Fitting a minibinder to a Methyloversatilis globin

How can a small helical protein cover a patch of nonpolar side chains while accommodating the charges around it? That is the problem posed by this site on a bacterial-like globin family protein from Methyloversatilis, where two helices and their connecting loop mix hydrophobic, acidic and basic residues.

Target sequence: MTSGATRPPSMFQQIGGEAPLRRLVNAFYDIVETHPDGAPVHALHQHGFGVAHLREAQFEFLCGFLGGPRYYAERMGHANLRQMHAHVAISQEEIVSWLRCMVHAIEATDIPMDVAPKLMQHLTRAAEALKNRP

Starting binder: MDDYEKRKKADQFFESFDQLFTYFKKQIKSLKKTDPEAFKELKELFKELMRKLFLRFMRYMIDNGDNYLDDFDEFHDFYKEIEDLFEEVQQ

The two are predicted to dock like this:
Amino acid sequence: MTSGATRPPSMFQQIGGEAPLRRLVNAFYDIVETHPDGAPVHALHQHGFGVAHLREAQFEFLCGFLGGPRYYAERMGHANLRQMHAHVAISQEEIVSWLRCMVHAIEATDIPMDVAPKLMQHLTRAAEALKNRP
Amino acid sequence: MDDYEKRKKADQFFESFDQLFTYFKKQIKSLKKTDPEAFKELKELFKELMRKLFLRFMRYMIDNGDNYLDDFDEFHDFYKEIEDLFEEVQQ
Repeated sequence: MTSGATRPPSMFQQIGGEAPLRRLVNAFYDIVETHPDGAPVHALHQHGFGVAHLREAQFEFLCGFLGGPRYYAERMGHANLRQMHAHVAISQEEIVSWLRCMVHAIEATDIPMDVAPKLMQHLTRAAEALKNRP
Repeated sequence: MDDYEKRKKADQFFESFDQLFTYFKKQIKSLKKTDPEAFKELKELFKELMRKLFLRFMRYMIDNGDNYLDDFDEFHDFYKEIEDLFEEVQQ
């Protein structure tokens, strides 16, 4: 029986929209700042610039990245991940750190298991695209 | 560890899923009619078990420098196959 939908829901819709995504992003940043696995990412945040607005910026970006509202692109004029990180040295160490923190954040929040593997697949693909050092 | 050894370990991990599938399939068939409360508890146990296995598998992949994007699909398909057994689509 069809419901009238003509295409599959976005990952943004599958995780439940803005509220669950905001909880995930907040958990992620809490982990980056406090958990040993987050130390390489935390160091990048401190060396680059202040961290006060990073939670909102990452939330805005991930909304659009996962198929929801494109808040970051509307505010910044683009959402190019490599351009956003052009001045930051990103090695495998930082990518691993980022992914470990995201796994912890998924564990700490209520992201359903019927979407968590696909969410991590999308995030892993994006993170790997940012490597610009050995 | 080279890519062959990493792939072999990932395959061995997923081989264990066949045993888990057989176990859940047997329990689901046994409990659905005979003990509805135990059936409900098994479903919740399955969800918690799969959550922990996913997190451990992700940690393994990340720690070993592997990027097996297709393995996310295999994990998801395994989860959905057992979830479908619990939900029974022949209603």

All structures and binding outcomes here are computed predictions, not measurements. Each candidate is made from the baseline, the best design so far, and compared with it.

Q: Binder Met58 rests against target Val103 and Met120. In which direction does mutating methionine 58 to glycine push binding?

A: Nowhere much; predicted binding stays put, as does the baseline. Gly58 only grazes target Val103, but binder Phe54 now reaches target Val103 and Ile106, and binder Lys52 pairs with target Glu107. These gains may offset the lost packing.

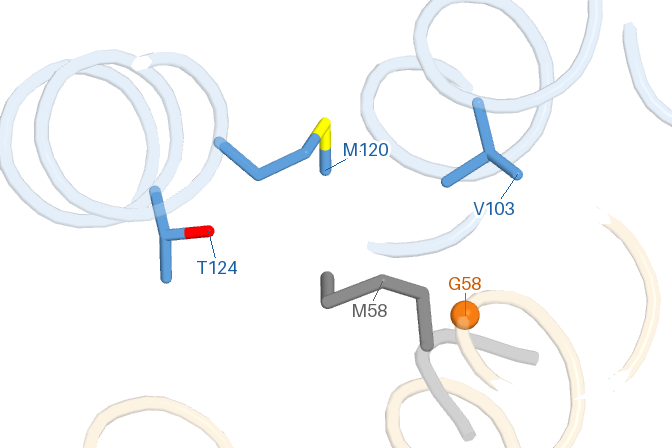
Methionine 58 to glycine near target Val103, Met120 and Thr124, with the old side chain gray, the new orange and target residues blue. Dashes in these pictures mark polar contacts in a single prediction; only those that persist from model to model count as bonds in the text.

Q: Binder Met50 brushes target Met113, Arg51 hydrogen-bonds to the target backbone at Ile106, Glu107, Thr109 and Ile111, and binder Phe54 and Phe72 cover target Pro117 and Met120. Is a candidate with methionine 50 to serine, arginine 51 to tyrosine, phenylalanine 54 to leucine and phenylalanine 72 to isoleucine tighter or looser?

A: Looser, by prediction, and it is dropped. No reliable bound arrangement emerges, so contacts cannot explain the result. Tyrosine's inability to reproduce arginine's hydrogen bonding is one possibility.

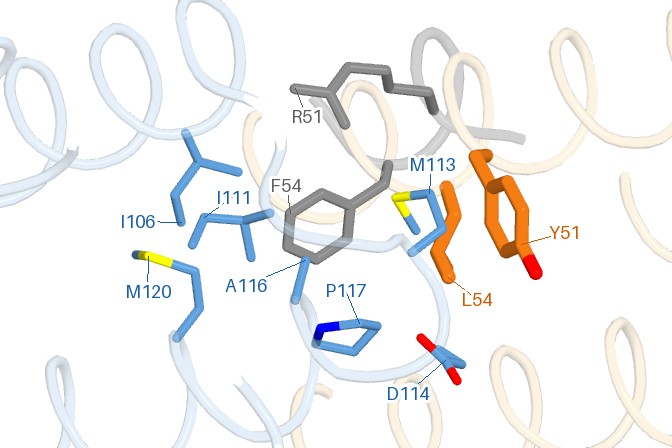
Arginine 51 to tyrosine and phenylalanine 54 to leucine, overlaid on the baseline pose near target Ile106, Ile111, Met113 and Met120.

Q: Binder Leu69 touches target Gln121 and Thr124, and its backbone hydrogen-bonds to that glutamine. What is the binding consequence of leucine 69 to threonine?

A: Essentially unaltered predicted binding, so the baseline stands. The backbone bond, which needs no particular side chain, survives, and Thr69 touches target Thr124 and Arg125. A new salt bridge from binder Asp70 to target Arg125 may balance lost packing on target Pro117.

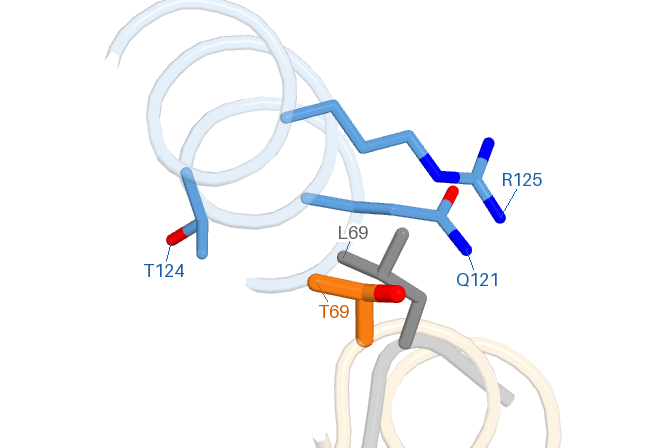
Leucine 69 to threonine beside target Gln121, Thr124 and Arg125.

Q: Binder Leu55 lies against target Val103 and Glu107, while binder His76 bonds to the backbone of target Asp114 and touches Pro117 and Lys118. Does leucine 55 to isoleucine with histidine 76 to aspartate give a tighter hold?

A: Seemingly yes; predicted binding improves, and this becomes the baseline. Ile55 keeps the same partners, and Asp76 touches only target Lys118. A carboxylate plausibly suits that positive neighbour, though neither mutation is tested alone.

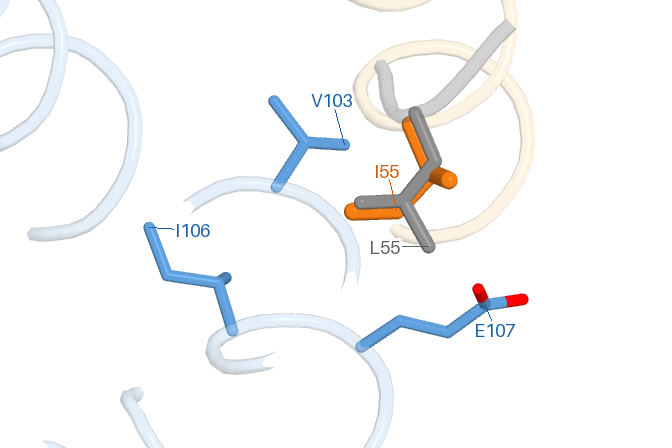
Leucine 55 to isoleucine beside target Val103, Ile106 and Glu107.

Q: Binder Phe54 sits among target Met113, Ala116, Pro117 and Met120, and binder Arg59 bonds to target His104 and Glu107. Binder Leu69 and Asp73 both bond to target Gln121, with Asp73 also pairing with target Lys118. Does a candidate with phenylalanine 54 to isoleucine, arginine 59 to tyrosine, leucine 69 to glutamate and aspartate 73 to asparagine at least match the baseline?

A: No, its predicted binding falls short, and it is set aside. Tyr59 keeps a bond to target His104, but Ile54 reaches only Met113 and Pro117, Glu69 scarcely meets Gln121, and Asn73 has no lasting partner. Binder Arg51 also loses its bonds to the target backbone. Both packing and polar losses probably contribute.

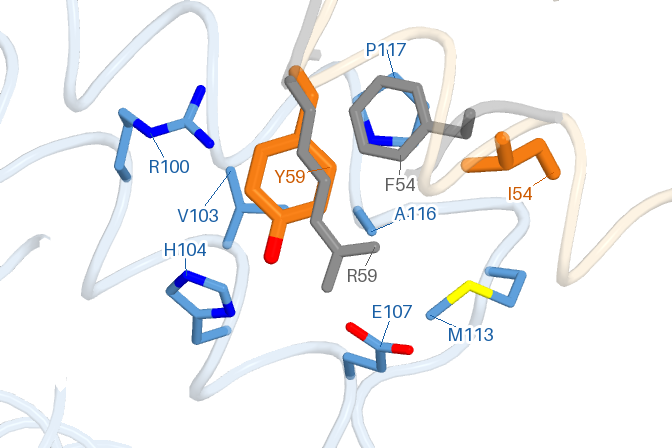
Arginine 59 to tyrosine and phenylalanine 54 to isoleucine near target His104, Glu107, Met113 and Pro117.

Q: Binder Arg51 bonds to the backbone of target Ile106, Thr109 and Ile111, and binder Asp63 forms a salt bridge with target Arg100. Which way do arginine 51 to lysine and aspartate 63 to asparagine push binding?

A: Sharply downward in the prediction; the baseline stays. Lys51 still bonds to target Ile106 and Thr109, while neutral Asn63 keeps only a hydrogen bond to Arg100. The bridge from binder Asp73 to target Lys118 also disappears. Lost charge pairing is a likely cause, but the mutations are not separated.

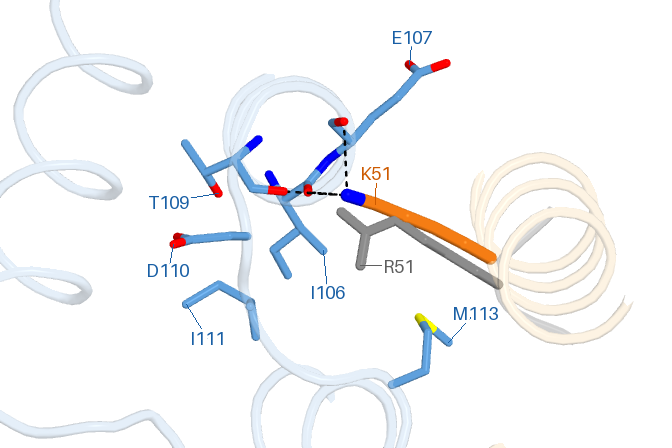
Arginine 51 to lysine beside target Ile106, Thr109, Ile111 and Met113.

Q: Binder Phe78 makes no persistent contact with the target. Relative to the baseline, is the phenylalanine 78 to isoleucine candidate tighter or looser?

A: Looser, as modelled, so phenylalanine stays. Ile78 also lacks a target partner, yet binder Ile62 loses target Val96 and binder Phe75 loses target Pro117. The ring may support the interface indirectly by positioning the binder's helices.

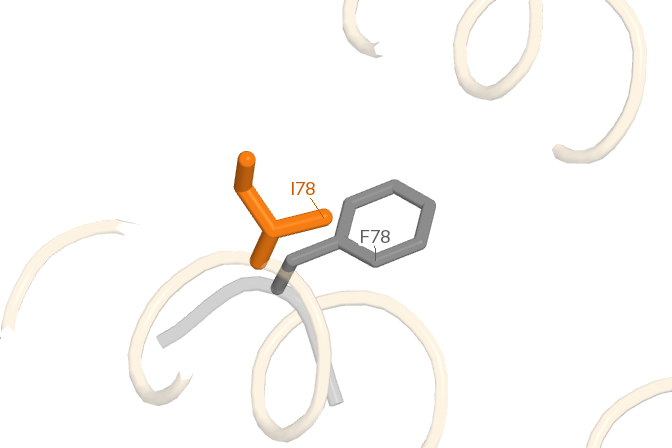
Phenylalanine 78 to isoleucine, with no target residue near enough to draw.

Q: Binder Arg51 bonds to the target backbone, Ile62 touches target Val96, Leu99 and Arg100, binder Asn67 lies in a loop without a target partner, and binder Glu83 sits near target Asp114. What follows from arginine 51 to lysine, isoleucine 62 to leucine, asparagine 67 to aspartate and glutamate 83 to isoleucine?

A: Enhanced predicted binding, and all four enter the baseline. Lys51 keeps arginine's backbone bonds, Leu62 touches target Leu99 and Arg100, and Asp67 and Ile83 engage nothing steadily. Binder Tyr79 gains a hydrogen bond to target Asp114. Removing repulsion near that aspartate may help, though no mutation earns sole credit. Lysine's acceptance here casts suspicion on Asn63 in the earlier pair.

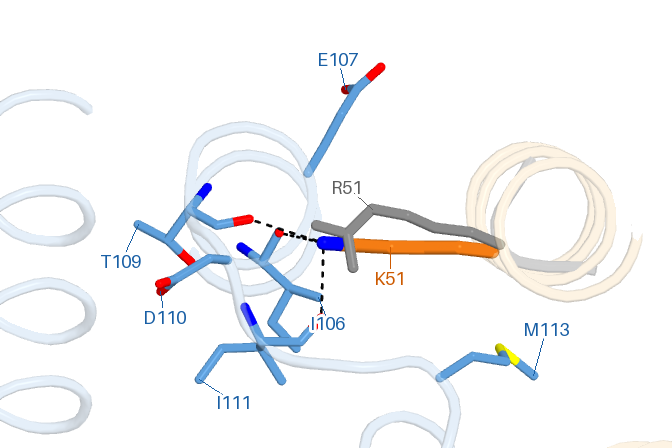
Arginine 51 to lysine among target Ile106, Glu107, Thr109, Ile111 and Met113.

Q: Binder Phe72, on the third helix, presses against target Pro117, Met120 and Gln121. Does phenylalanine 72 to leucine tighten the grip?

A: Seemingly yes; computed binding improves, and Leu72 joins the baseline. It keeps the same partners, while binder Tyr68 gains a hydrogen bond to target Thr124 and binder Leu69 settles against target Gln121. The smaller hydrophobe probably lets its neighbours fit more closely.

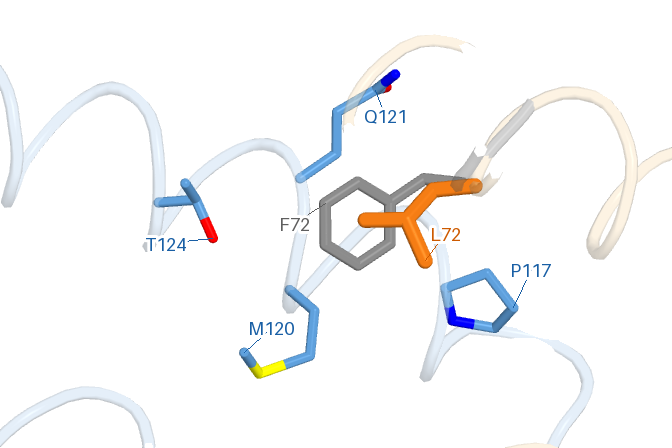
Phenylalanine 72 to leucine beside target Pro117, Met120, Gln121 and Thr124.

Q: Binder Asp73 pairs with target Lys118 and hydrogen-bonds to Gln121. With the baseline as the bar, does aspartate 73 to proline clear it?

A: No, it is predicted to fall short and is discarded. Pro73 keeps neither interaction, and binder Leu69, Leu72 and Asp76 also lose contacts. Proline lacks both the charge and a backbone amide hydrogen, so it may distort the helix as well.

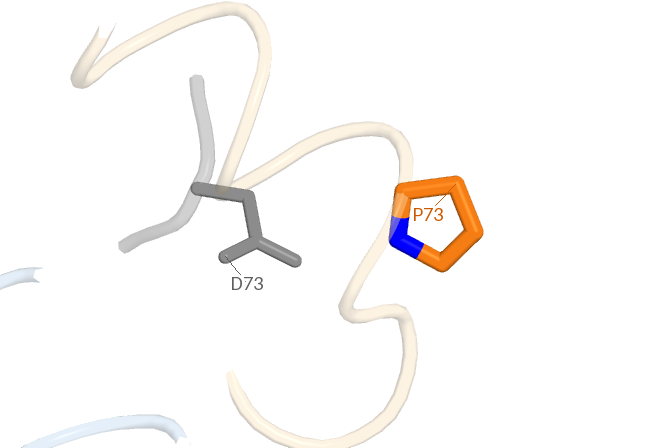
Aspartate 73 to proline, with the old binder overlaid on the new pose and no target residue near enough to draw.

Q: Binder Asp18 has no steady target partner, while Met58 touches target Val103, binder Asp63 pairs with target Arg100, and binder Tyr79 covers target Met113 and Asp114. Where do aspartate 18 to lysine, methionine 58 to leucine, aspartate 63 to asparagine and tyrosine 79 to threonine send binding?

A: Far downward, by prediction, and none is kept. Lys18 remains unengaged and Leu58 adds target Met120, but Thr79 loses Asp114 and Asn63 trades the salt bridge for a hydrogen bond. The missing charge is again suspect, perhaps alongside the missing ring.

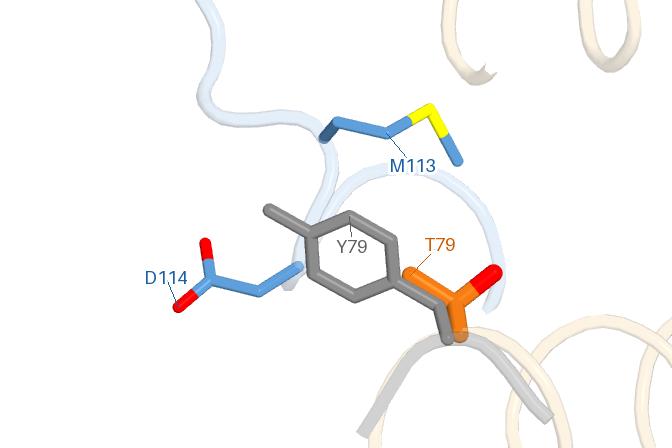
Tyrosine 79 to threonine beside target Met113 and Asp114.

Q: In the binder's loop, Tyr68 touches and hydrogen-bonds to target Thr124, while binder Phe75 skims target Met113. Is tyrosine 68 to proline with phenylalanine 75 to isoleucine tighter or looser than the baseline?

A: Looser, as computed, so the baseline holds. Pro68 touches Thr124 without the hydrogen bond, Ile75 makes only glancing contact, and binder Asp67 now lies near target Glu128. The lost bond and new repulsion could both matter.

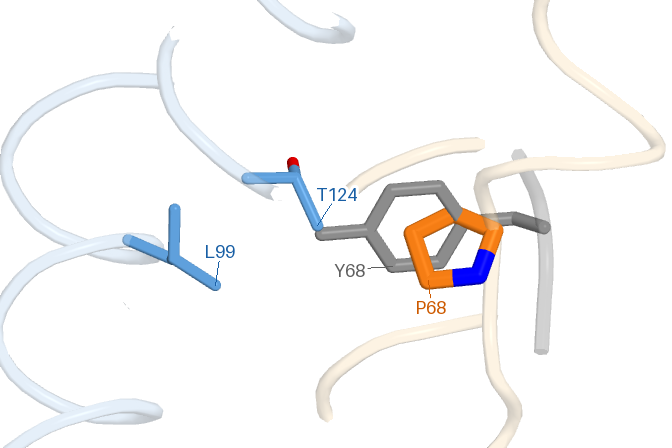
Tyrosine 68 to proline near target Leu99 and Thr124.

Q: Binder Phe54 contacts target Met113, Ala116, Pro117 and Met120, whereas binder Arg56 has no regular target contact. What do phenylalanine 54 to leucine and arginine 56 to lysine mean for binding?

A: Greatly reduced predicted binding; the pair is dropped. Lys56 stays uninvolved, Leu54 no longer reaches target Met120, and binder Leu72 loses target Pro117. Leucine is probably too small to span this hydrophobic patch.

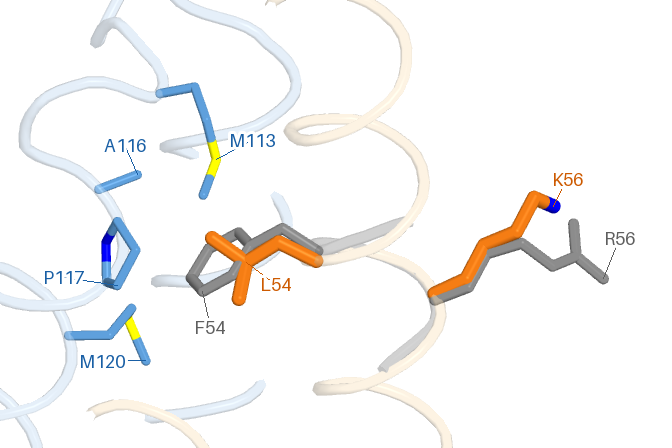
Phenylalanine 54 to leucine and arginine 56 to lysine, with target Met113, Ala116, Pro117 and Met120.

Q: Binder Met50 touches target Met113, and binder Lys51 bonds to the target backbone. Binder Arg59 now only grazes target Val103 and Glu107, and binder Leu62 meets target Leu99 and Arg100. Do methionine 50 to histidine, lysine 51 to glutamine, arginine 59 to alanine and leucine 62 to tyrosine give a firmer hold?

A: Seemingly not; the predicted grip loosens greatly, and the baseline remains. The binder's placement is too uncertain to assign contacts. Lost charge at position 51 or crowding at 62 can only be guesses.

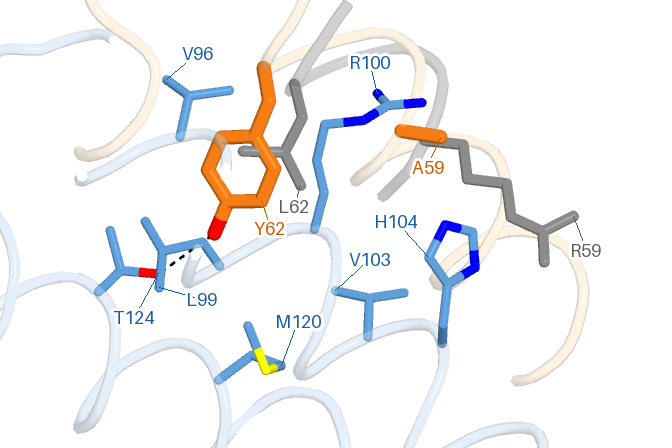
Leucine 62 to tyrosine and arginine 59 to alanine near target Leu99, Arg100, Val103 and His104.

Q: Binder Phe46 has no stable target contact, and binder Asp63 pairs with target Arg100. Is a candidate with phenylalanine 46 to tyrosine and aspartate 63 to asparagine at least as good as the baseline?

A: No, it falls far short in predicted binding and is not kept. Tyr46 remains unengaged, Asn63 hardly reaches Arg100, and the binder shifts. Its Asp11 and Phe14 meet the target, while its Tyr68 and Leu69 lose their hydrogen bonds. The salt bridge may help fix the orientation, although an internal effect of Tyr46 is possible.

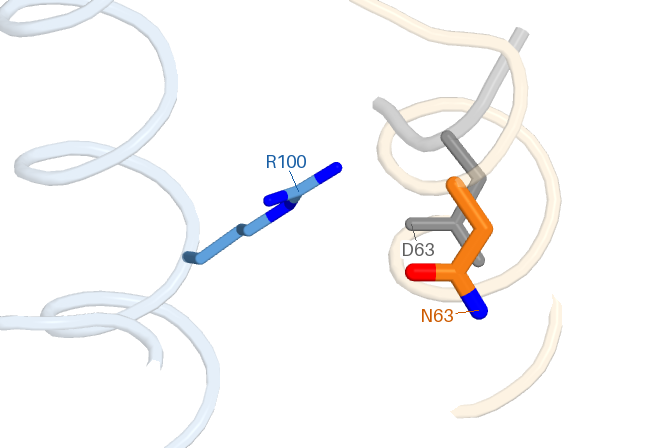
Aspartate 63 to asparagine beside target Arg100.

Q: Binder Phe54 spans the target patch from Met113 to Met120, and binder Asp73 engages target Lys118 and Gln121. In which direction do phenylalanine 54 to leucine and aspartate 73 to proline push binding?

A: Steeply downward, as modelled, and neither is adopted. There is no trustworthy complex to inspect, but earlier candidates suggest that reduced hydrophobic coverage combines with lost polar bonds and a disturbed helix.

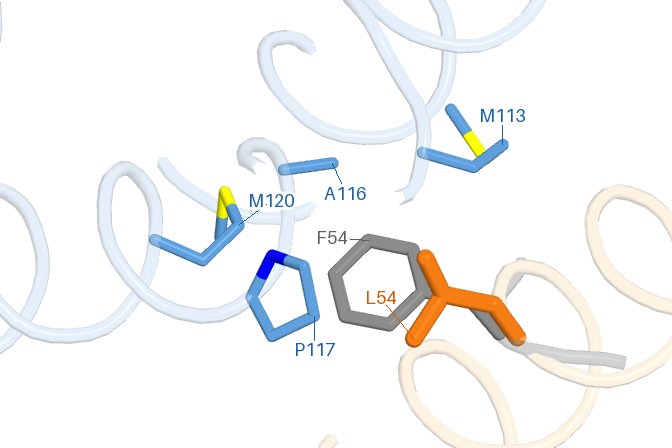
Phenylalanine 54 to leucine near target Met113, Ala116, Pro117 and Met120.

The best design overall is the baseline completed by phenylalanine 72 to leucine, which also carries Lys51, Ile55, Leu62, Asp67, Asp76 and Ile83. It is predicted to bind far better than the starting binder, with a confidently modelled interface.

Final binder: MDDYEKRKKADQFFESFDQLFTYFKKQIKSLKKTDPEAFKELKELFKELMKKLFIRFMRYMLDNGDDYLDDLDEFDDFYKEIIDLFEEVQQ

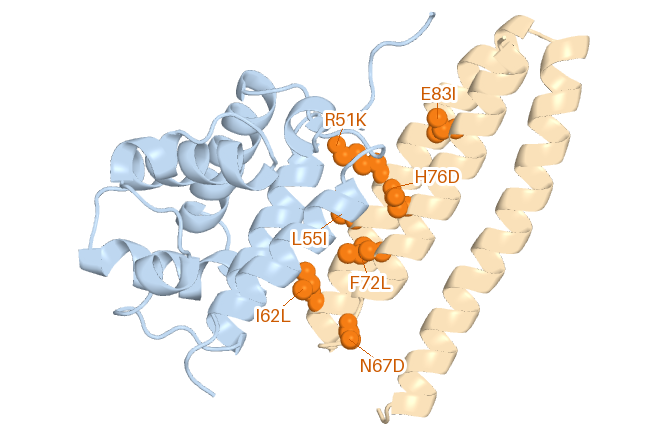
The whole final complex, with the target pale blue, the binder pale orange and side chains that differ from the start as orange spheres.

The predictions favor a hydrophobic centre with carefully sized side chains: phenylalanine at binder position 54, against target Met113, Ala116, Pro117 and Met120, and leucine at 72, the only improvement traced to a single mutation. Binder Met50, Ile55, Leu62 and Tyr79 extend that packing, while position 58 tolerates glycine and 69 tolerates threonine.

Around this centre, they favor a positive hydrogen-bond donor, lysine or arginine, at binder position 51, facing the backbone of target Ile106, Thr109 and Ile111. They also favor binder Asp63 opposite target Arg100, binder Asp73 and Asp76 near target Lys118, and binder Tyr68 bonding to target Thr124.

In the binder, the predictions argue against proline at 73 and against replacing Phe78 with isoleucine. They also disfavor shrinking Phe54, neutralising Asp63, placing proline at 68 and perhaps leaving an acid beside target Asp114, although those lessons come only from mutations made in combination.